# A Nanobody on a Helix-and-Loop Surface: Substitutions Step by Step

The surface that the binder covers is mostly greasy. Two helices present valine, alanine, isoleucine and leucine side chains, and nearby loops add more leucine, an alanine and a proline. Polar groups interrupt this patch: a glutamate and a histidine on the helices, a lysine and an aspartate in the loops. A binder here must fill the greasy parts and still satisfy the polar ones.

The target is a DUF1566 domain-containing protein from Polaromonas sp. CF318. The binder is a nanobody, a single antibody domain that makes contact mainly through three loops, CDR1, CDR2 and CDR3. Every structure and outcome below is computed by a prediction model, and none has been tested in the laboratory.

Target sequence: MTAPAYNFNGRWGEYDQNVIGAQSRTDGVANTIAMAEAGSEIALKVLHLDFDGLKDLFIPSQTQLQHAYAVAPECFEKTGWYWSSTQGSRYNAFVQHFEYGCSDWLLKASEFRVRAFRAIPL

Starting binder sequence: QVQLQESGGGLVQAGGSLRVSCAASGRTFDIFVMAWFRQAPGKEREFLAAMIKTIYAKYGDSVRGRFTISRDYAKNSVDLQLDGLRPEDTAVYYCAASNSIPGFGDSDRMDYWGQGTQVTVSS

Predicted structure:
């Protein structure tokens, strides 16, 4: 589920960098850890967030972000793209727009919005 | 400064189980990775498992399926459950921790180490 309403902009990763382990369309936690291991600034930032003790945060996968659009679109900014943690290739990753539910695969070096989700502790 | 203290080591027969625990104290709010390694005499230190934050666990290939890392929130500890033990699992088991996430399976990237606990598996 989503964390408190905090957004920031950032790059998914570097141009032409394949991040091994960030391909899941469903597991945003595993993807975020793989991104952080590879040095992704948005992933490292999300994993360092602490909202008054709430610190089990991750970047949502493709399906987690699409589900958020389906069930709580009003919790998101309508303009601009939101990054997911799902990598499509060495060049692109999945993004979601919340006005009409459009999605795309955009260049990982682009700056787009990040909204962290809460994970269930192991 | 962070202090790590292992416990739970001992002697166990082959096929048995043992639980080792690592308690962290001091300035623990900056710890992002807690991990277990082991070292047998004459061998290199081997990565066993890591808990990244409280939400992700990764395992070394040699122990996948037999060892399970877990967090005990009441004790502020990270435990390693050792199942299906074999004589070749005999080693000193070390707890380690890091203030950073990249390199969590690499012993050179760990910021803090415990003193180790001996696990001996008899045949």
């Amino acid at each position: 589920m989503t964390a408190p309403a905090y957004n920031f902009n950032g790059r998914w990763g570097e141009y032409d960098q394949n991040v091994i382990g960030a391909q899941s369309r469903t597991d945003g936690v595993a993807n975020t850890i793989a991104m952080a291991e590879a040095g992704s600034e948005i992933a490292l930032k999300v994993l360092h967030l602490d909202f008054d003790g709430l610190k089990d945060l991750f970047i949502p996968s493709q399906t987690q972000l699409q589900h958020a659009y389906a069930v709580a679109p009003e919790c998101f900014e309508k303009t601009g793209w939101y990054w997911s943690s799902t990598q499509g290739s060495r060049y692109n990753a999945f993004v979601q727009h919340f006005e009409y539910g459009c999605s795309d695969w955009l260049l990982k070096a682009s700056e787009f919005r990040v909204r962290a989700f809460r994970a269930i502790p192991l | 400064q962070v202090q790590l203290q292992e416990s739970g080591g001992g002697l166990v027969q082959a096929g048995g189980s043992l639980r080792v625990s690592c308690a962290a104290s001091g300035r623990t709010f900056d710890i992002f990775v807690m991990a277990w390694f082991r070292q047998a005499p004459g061998k290199e230190r081997e990565f066993l498992a890591a808990m990244i934050k409280t939400i992700y666990a990764k395992y070394g290939d040699s122990v996948r399926g037999r060892f399970t890392i877990s967090r005990d929130y009441a004790k502020n500890s990270v435990d390693l459950q050792l199942d299906g033990l074999r004589p070749e699992d005999t080693a000193v088991y070390y707890c380690a921790a890091s203030n950073s996430i990249p390199g969590f399976g690499d012993s050179d990237r760990m910021d803090y180490w415990g003193q180790g606990t001996q696990v001996t598996v008899s045949s």

Residues are numbered sequentially along each chain. On the target, Val29, Ala30, Ile33, Ala36, Glu37, Leu44, Leu47 and His48 lie on helices, while Lys55, Asp56, Leu57, Ala119, Pro121 and Leu122 lie in loops. In the starting model, the binder's CDR2 does much of the work: Ile52, Ile55 and Tyr56 sit on greasy residues, and Thr54 hydrogen-bonds to Asp56 and Leu122. Phe32 in CDR1 rests on His48, and CDR3 reaches Leu44, Leu47 and Glu37.

Each step alters the incumbent, the design in hand at that point. A variant predicted to be better becomes the new incumbent; otherwise the old one stays.

## 1. Ile52Val and Ile55Met

Both substitutions fall in CDR2. In the starting binder, Ile52 packs against target Ile33, and Ile55 touches Val29, Asp56 and Ala119. Next to the incumbent, the Ile52Val, Ile55Met variant is predicted to bind the target better, so it becomes the new incumbent. Val52 keeps its contact with Ile33, while Met55 keeps all of the old contacts and adds Leu57. Thr54 also gains a backbone hydrogen bond to Asp56. The longer, flexible methionine probably suits this greasy pocket, but the two changes came together and cannot be credited separately.

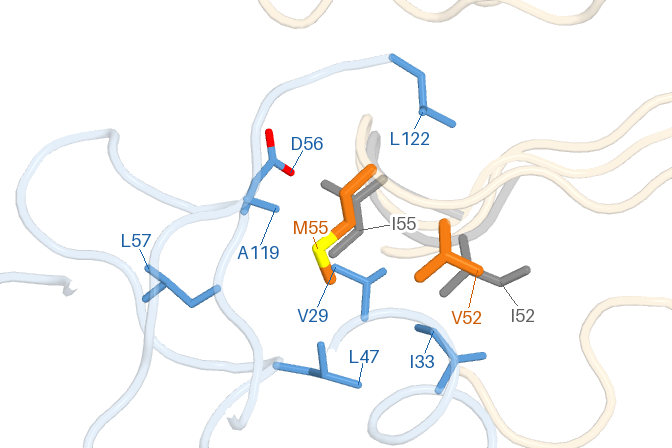
Ile52Val and Ile55Met near target residues Val29, Ile33, Asp56, Leu57 and Ala119, with old side chains gray, new ones orange and the target's residues blue. Here and below, any dashes link polar atoms that lie close in one sampled model; the text counts only contacts that most of the models share.

## 2. Met55Tyr and Phe104Tyr

Met55 in CDR2 lies against Val29, Asp56, Leu57 and Ala119. Phe104 in CDR3 rests on Ile33 and Glu37. Both become tyrosine. Assuming the binder acquires Met55Tyr and Phe104Tyr, the complex with the target is expected to be far less stable, and the incumbent stays. The model finds no placement it trusts, so new contacts cannot be read. Tyrosine is bulkier than methionine and more polar than phenylalanine, and either difference could hurt; the pair does not show which.

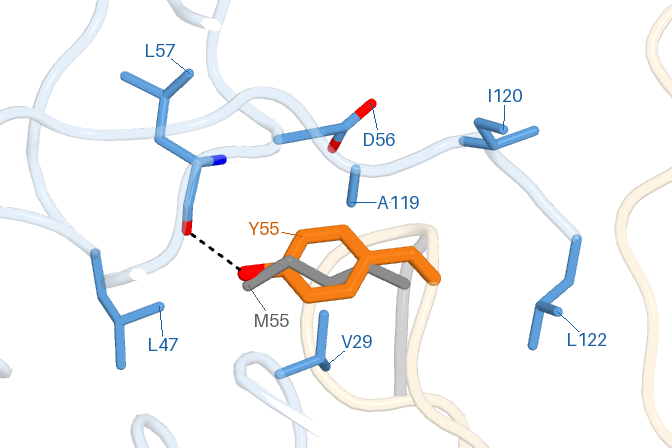
Met55Tyr near target residues Val29, Asp56, Leu57 and Ala119.

## 3. Phe32Leu

Phe32 in CDR1 packs on target His48. This step replaces its aromatic ring with a smaller, branched aliphatic chain. In this model, Phe32Leu appears to leave the binder better at binding the target, and the variant becomes the incumbent. Leu32 still touches His48 and now also reaches Leu47. Elsewhere, Lys53 packs on Lys55, the backbone of Asn99 hydrogen-bonds to His48, and Ile101 reaches Glu37, though Phe104 lets go of Glu37. A likely reason is that leucine makes a good aliphatic partner for Leu47.

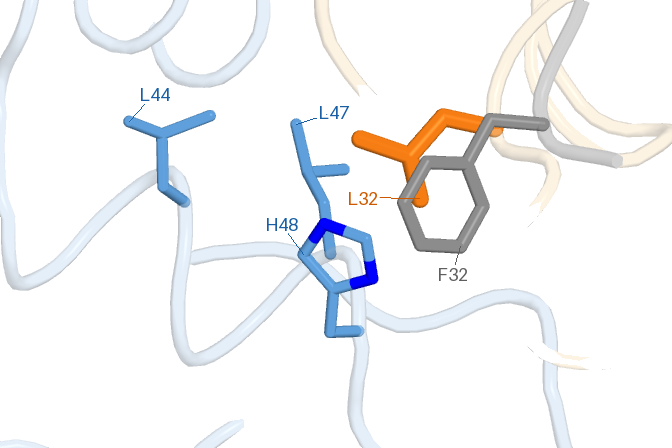
Phe32Leu near target residues Leu44, Leu47 and His48.

## 4. Val52Asp

Val52, in CDR2, packs on the greasy side chain of target Ile33. The substitution puts a negative charge there. Versus the incumbent, the Val52Asp variant is probably a far weaker binder, and it is not carried forward. The model no longer settles on a reliable arrangement of the two proteins. The likely cause is simple: a charged carboxylate gains nothing from Ile33 and pays a price for leaving water.

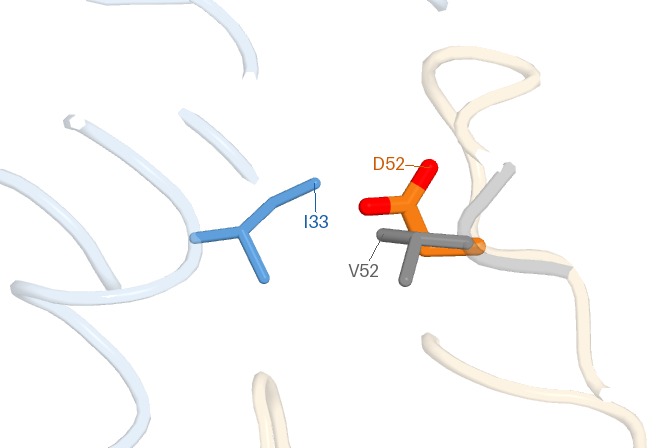
Val52Asp beside target residue Ile33, with the variant laid onto the earlier design's pose.

## 5. Val52Ile and Ala57Ser

Here Val52, the partner of Ile33, returns to the starting isoleucine. Ala57, also in CDR2, makes only a glancing contact with target Leu122 and becomes serine. Next to the incumbent, the Val52Ile, Ala57Ser variant is predicted to bind the target worse, so the incumbent stays. Ile52 still packs on Ile33, but Ser57 has no lasting contact with the target, and Ile101 loses its touch on Ala36. The contacts hint at a slightly poorer fit without saying which substitution is responsible.

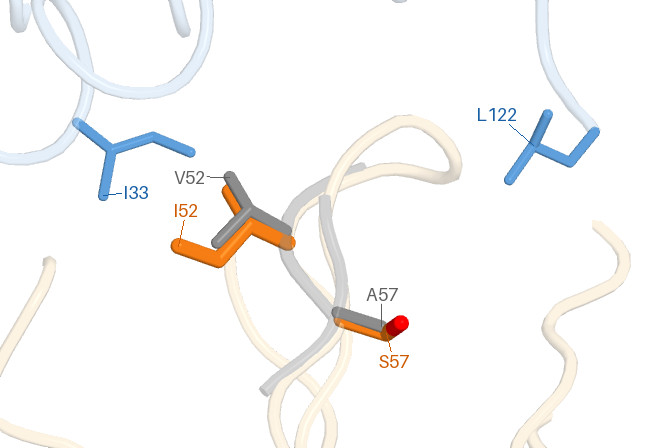
Val52Ile and Ala57Ser near target residues Ile33 and Leu122.

## 6. Gly103Glu

Gly103 sits in CDR3, just grazing target Glu37. The substitution gives this position a long, negatively charged side chain. Assuming the binder acquires Gly103Glu, the complex with the target is expected to be about as stable as before, and the incumbent is kept. Glu103 ends up near Glu37, a residue of the same charge. That pairing offers no attraction, which may be why the added side chain brings no benefit.

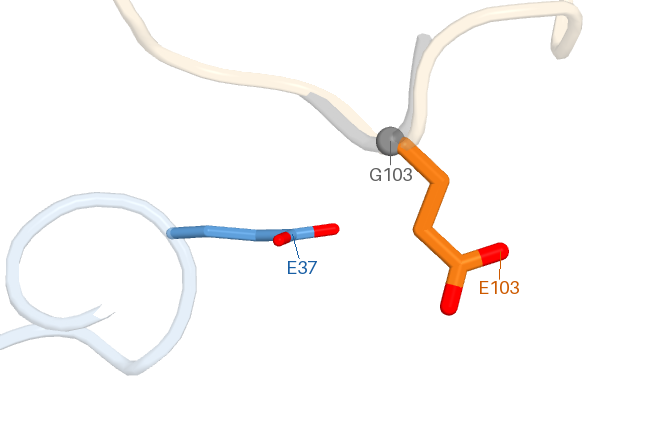
Gly103Glu beside target residue Glu37.

## 7. Asn99Leu and Ile101Val

Both positions are in CDR3. Asn99 hydrogen-bonds to target His48 through its backbone, and Ile101 packs on Ala36, Glu37 and Leu47. In this model, Asn99Leu with Ile101Val appears to leave the binder better at binding the target, and the pair is carried forward. Leu99 keeps the backbone hydrogen bond, which does not depend on its side chain. Val101, being shorter, keeps Ala36 and Glu37 but gives up Leu47. These contacts do not explain the gain, and the two substitutions cannot be separated.

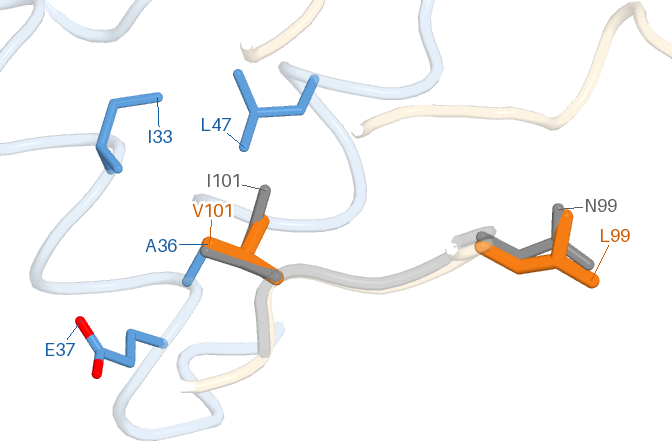
Asn99Leu and Ile101Val near target residues Ala36, Glu37 and Leu47.

## 8. Gly103Asn

Position 103 changes again, this time from glycine to a polar but uncharged asparagine. As before, Gly103 only grazes Glu37. Versus the incumbent, the Gly103Asn variant is probably an equally good binder, to within a small margin, and it is not adopted. Asn103 makes the same slight contact with Glu37 as the glycine did. A neutral side chain that gains no firm contact would be expected to change little.

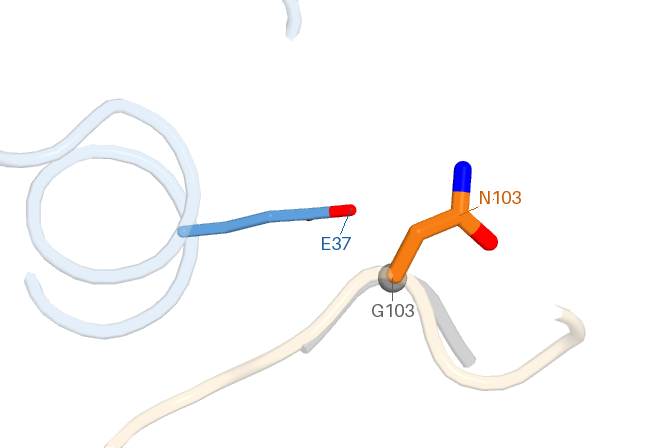
Gly103Asn beside target residue Glu37.

## 9. Gly103Lys

The same glycine, still at the edge of Glu37, now becomes lysine, which is long and positively charged. Next to the incumbent, the Gly103Lys variant is predicted to bind the target better, and it takes over as the incumbent. The modelled contact with Glu37 is still slight at this step. Even so, lysine's charge is opposite to that of Glu37, and attraction between them is the most plausible reason for the gain.

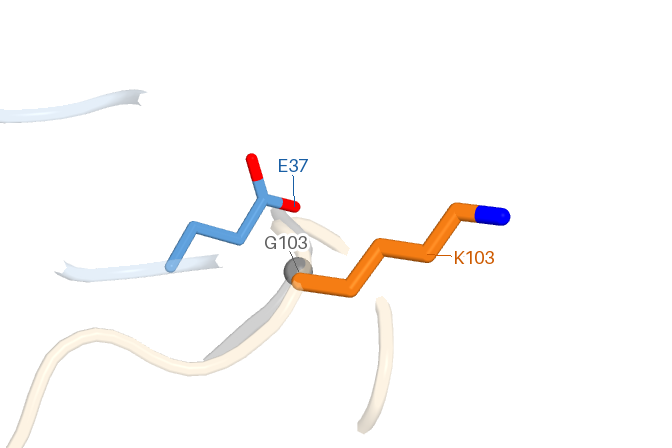
Gly103Lys beside target residue Glu37.

## 10. Phe29Asp and Met110Tyr

Phe29 in CDR1 and Met110 in CDR3 have no lasting contact with the target. One becomes a charged aspartate, the other an aromatic tyrosine. Assuming the binder acquires Phe29Asp and Met110Tyr, the complex with the target is expected to be more stable, and both are carried forward. Neither new residue touches the target, and Phe104 even loses its contact with Ile33. The contacts therefore do not explain the improvement. An effect within the binder itself is possible, but nothing here shows it.

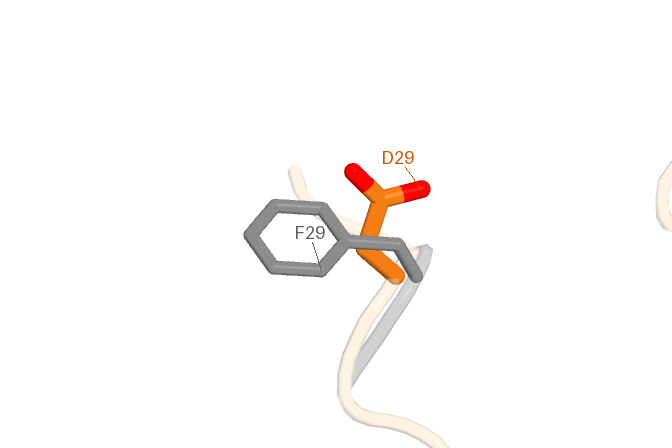
Phe29Asp in CDR1, where no target residue is close enough to be drawn.

## 11. Thr54Arg

Thr54 in CDR2 is well connected. It hydrogen-bonds to target Asp56 through both backbone and side chain, and its backbone pairs with that of Leu122. In this model, Thr54Arg appears to leave the binder about as good at binding the target as before, so the incumbent stays. Arg54 keeps both backbone links but loses the side-chain bond to Asp56. In return it packs on Pro121 and hydrogen-bonds to the backbone of Leu122. Nearby, Met55 trades Ala119 for Leu47, and Tyr56 leaves Ala30. Gains and losses seem roughly to cancel.

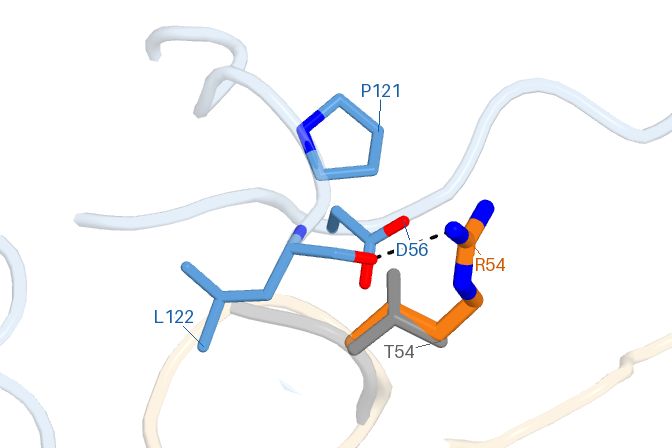
Thr54Arg near target residues Asp56, Pro121 and Leu122.

## 12. Leu32Phe and Tyr56Trp

Leu32, resting on Leu47 and His48, returns to the starting phenylalanine. Tyr56 in CDR2, which packs on Val29, Ala30 and Ile33, becomes the larger tryptophan. Versus the incumbent, the Leu32Phe, Tyr56Trp variant is probably a far weaker binder, and it is dropped. The model gives no dependable placement for it. Phe32 was tolerated in the starting design, so the extra bulk of Trp56 may matter more, but the pair leaves that unproven.

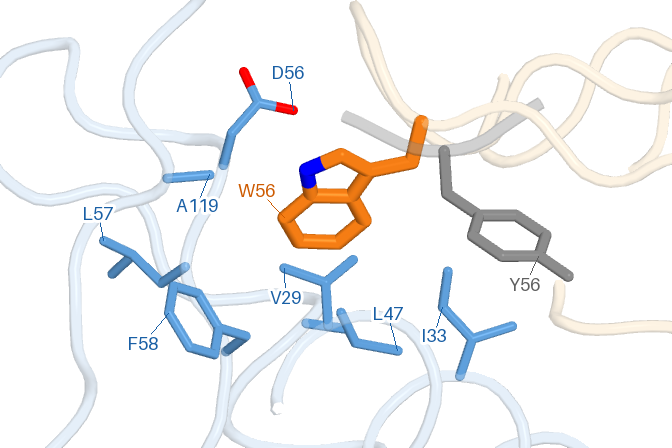
Tyr56Trp near target residues Val29, Ile33, Leu47 and Asp56.

## 13. Leu32Asn

Leu32 changes alone here, from a greasy side chain on Leu47 and His48 to a polar one of similar size. Next to the incumbent, the Leu32Asn variant is predicted to bind the target far worse, and the incumbent stays. Asn32 only brushes Leu47 and His48. Other contacts weaken too: Tyr73 stops packing on Asp56, Leu99 loses its backbone bond to His48, and Lys103 no longer packs on Glu37, although Phe104 regains Ile33. The polar amide is probably a poor match for Leu47.

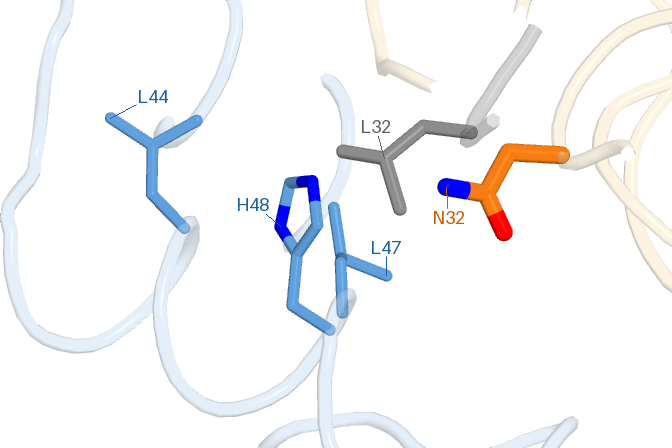
Leu32Asn near target residues Leu44, Leu47 and His48.

## 14. Lys53Pro and Tyr56Glu

Lys53 in CDR2 packs on target Lys55, and its side chain hydrogen-bonds to the backbone of Leu47 and Lys55. Tyr56 lies on Val29, Ala30 and Ile33. They become proline and glutamate. Assuming the binder acquires Lys53Pro and Tyr56Glu, the complex with the target is expected to be far less stable, and neither is kept. No trustworthy binding arrangement emerges. Proline's side chain cannot form lysine's hydrogen bonds, and glutamate brings charge to a greasy patch; either could be to blame.

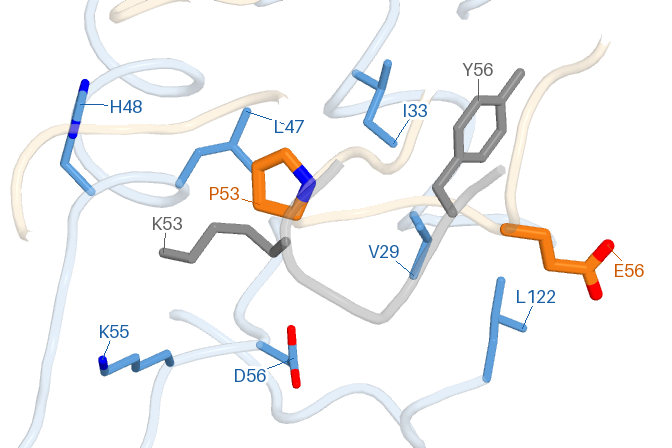
Lys53Pro and Tyr56Glu near target residues Val29, Ile33, Leu47 and Lys55, with the variant laid onto the earlier design's pose.

## 15. Leu32Asp and Leu99Asn

Leu32 again leaves its place on Leu47 and His48, this time for aspartate. Leu99, whose backbone bonds to His48, returns to asparagine. In this model, Leu32Asp with Leu99Asn appears to leave the binder far worse at binding the target, and the incumbent stays. Asp32 packs on His48 and hydrogen-bonds to it, but loses Leu47. Asn99 merely grazes His48, and Tyr73 lets go of Asp56. One new polar bond apparently does not make up for the lost greasy contact, though the two changes remain entangled.

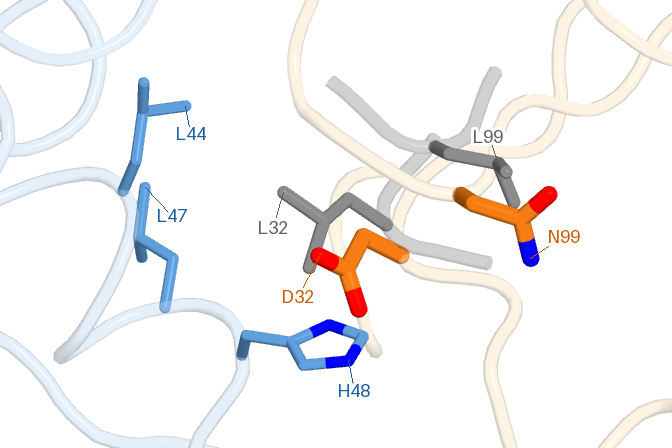
Leu32Asp and Leu99Asn near target residues Leu47 and His48.

## 16. Ala57Ser

Ala57 is changed by itself, from a small greasy residue that grazes Leu122 to a small polar one. Versus the incumbent, the Ala57Ser variant is probably about an equally good binder, and it is not adopted. Ser57 makes the same faint contact with Leu122. With so little touching the target, a small change in polarity has little to act on. This also suggests that Val52Ile accounts for more of the loss in step 5, although the background has changed since then.

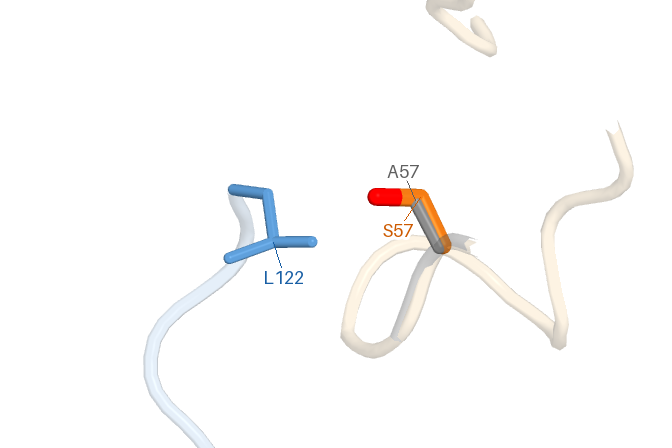
Ala57Ser beside target residue Leu122.

## The final design

The best design is the incumbent left by step 10. It carries Phe29Asp, Phe32Leu, Ile52Val, Ile55Met, Asn99Leu, Ile101Val, Gly103Lys and Met110Tyr, and is predicted to bind far better than the starting binder.

Final binder sequence: QVQLQESGGGLVQAGGSLRVSCAASGRTDDILVMAWFRQAPGKEREFLAAMVKTMYAKYGDSVRGRFTISRDYAKNSVDLQLDGLRPEDTAVYYCAASLSVPKFGDSDRYDYWGQGTQVTVSS

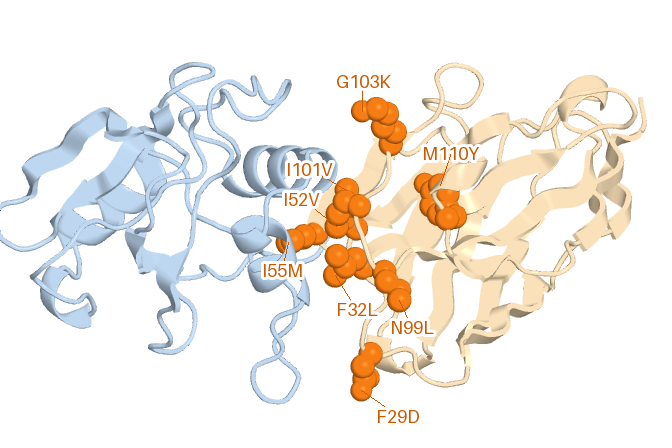
The whole final complex, with the target pale blue, the binder pale orange and the side chains that differ from the start shown as orange spheres.

## What this target wants from a binder

The predictions favor a greasy core with well-placed polar contacts around it. At position 32, they favor leucine against Leu47 and His48. Phenylalanine is workable but weaker, asparagine costs a great deal, and aspartate fails in a pair. Position 52 needs an aliphatic side chain against Ile33: valine looks somewhat better than isoleucine, though never tested alone, and aspartate is to be avoided.

Methionine at 55 and tyrosine at 56 fill the patch around Val29, with Met55 also reaching Asp56, Leu57 and Ala119, and Tyr56 reaching Ala30 and Ile33. Replacing either coincides with large predicted losses, but always alongside another substitution, so the caution is provisional. The same holds for exchanging Lys53, whose side chain bonds to the backbone of Leu47 and Lys55.

Position 54 accepts threonine or arginine, provided the backbone links to Asp56 and Leu122 survive. At 103, lysine is favored: the final model shows it in a salt bridge with Glu37, while glycine, asparagine and glutamate do less. Leucine at 99 and valine at 101 arrive together in a favorable pair, so their separate worth is unknown. Position 57 matters little between alanine and serine. The gain from Phe29Asp and Met110Tyr, far from the target, is a reminder that contacts alone do not explain every prediction.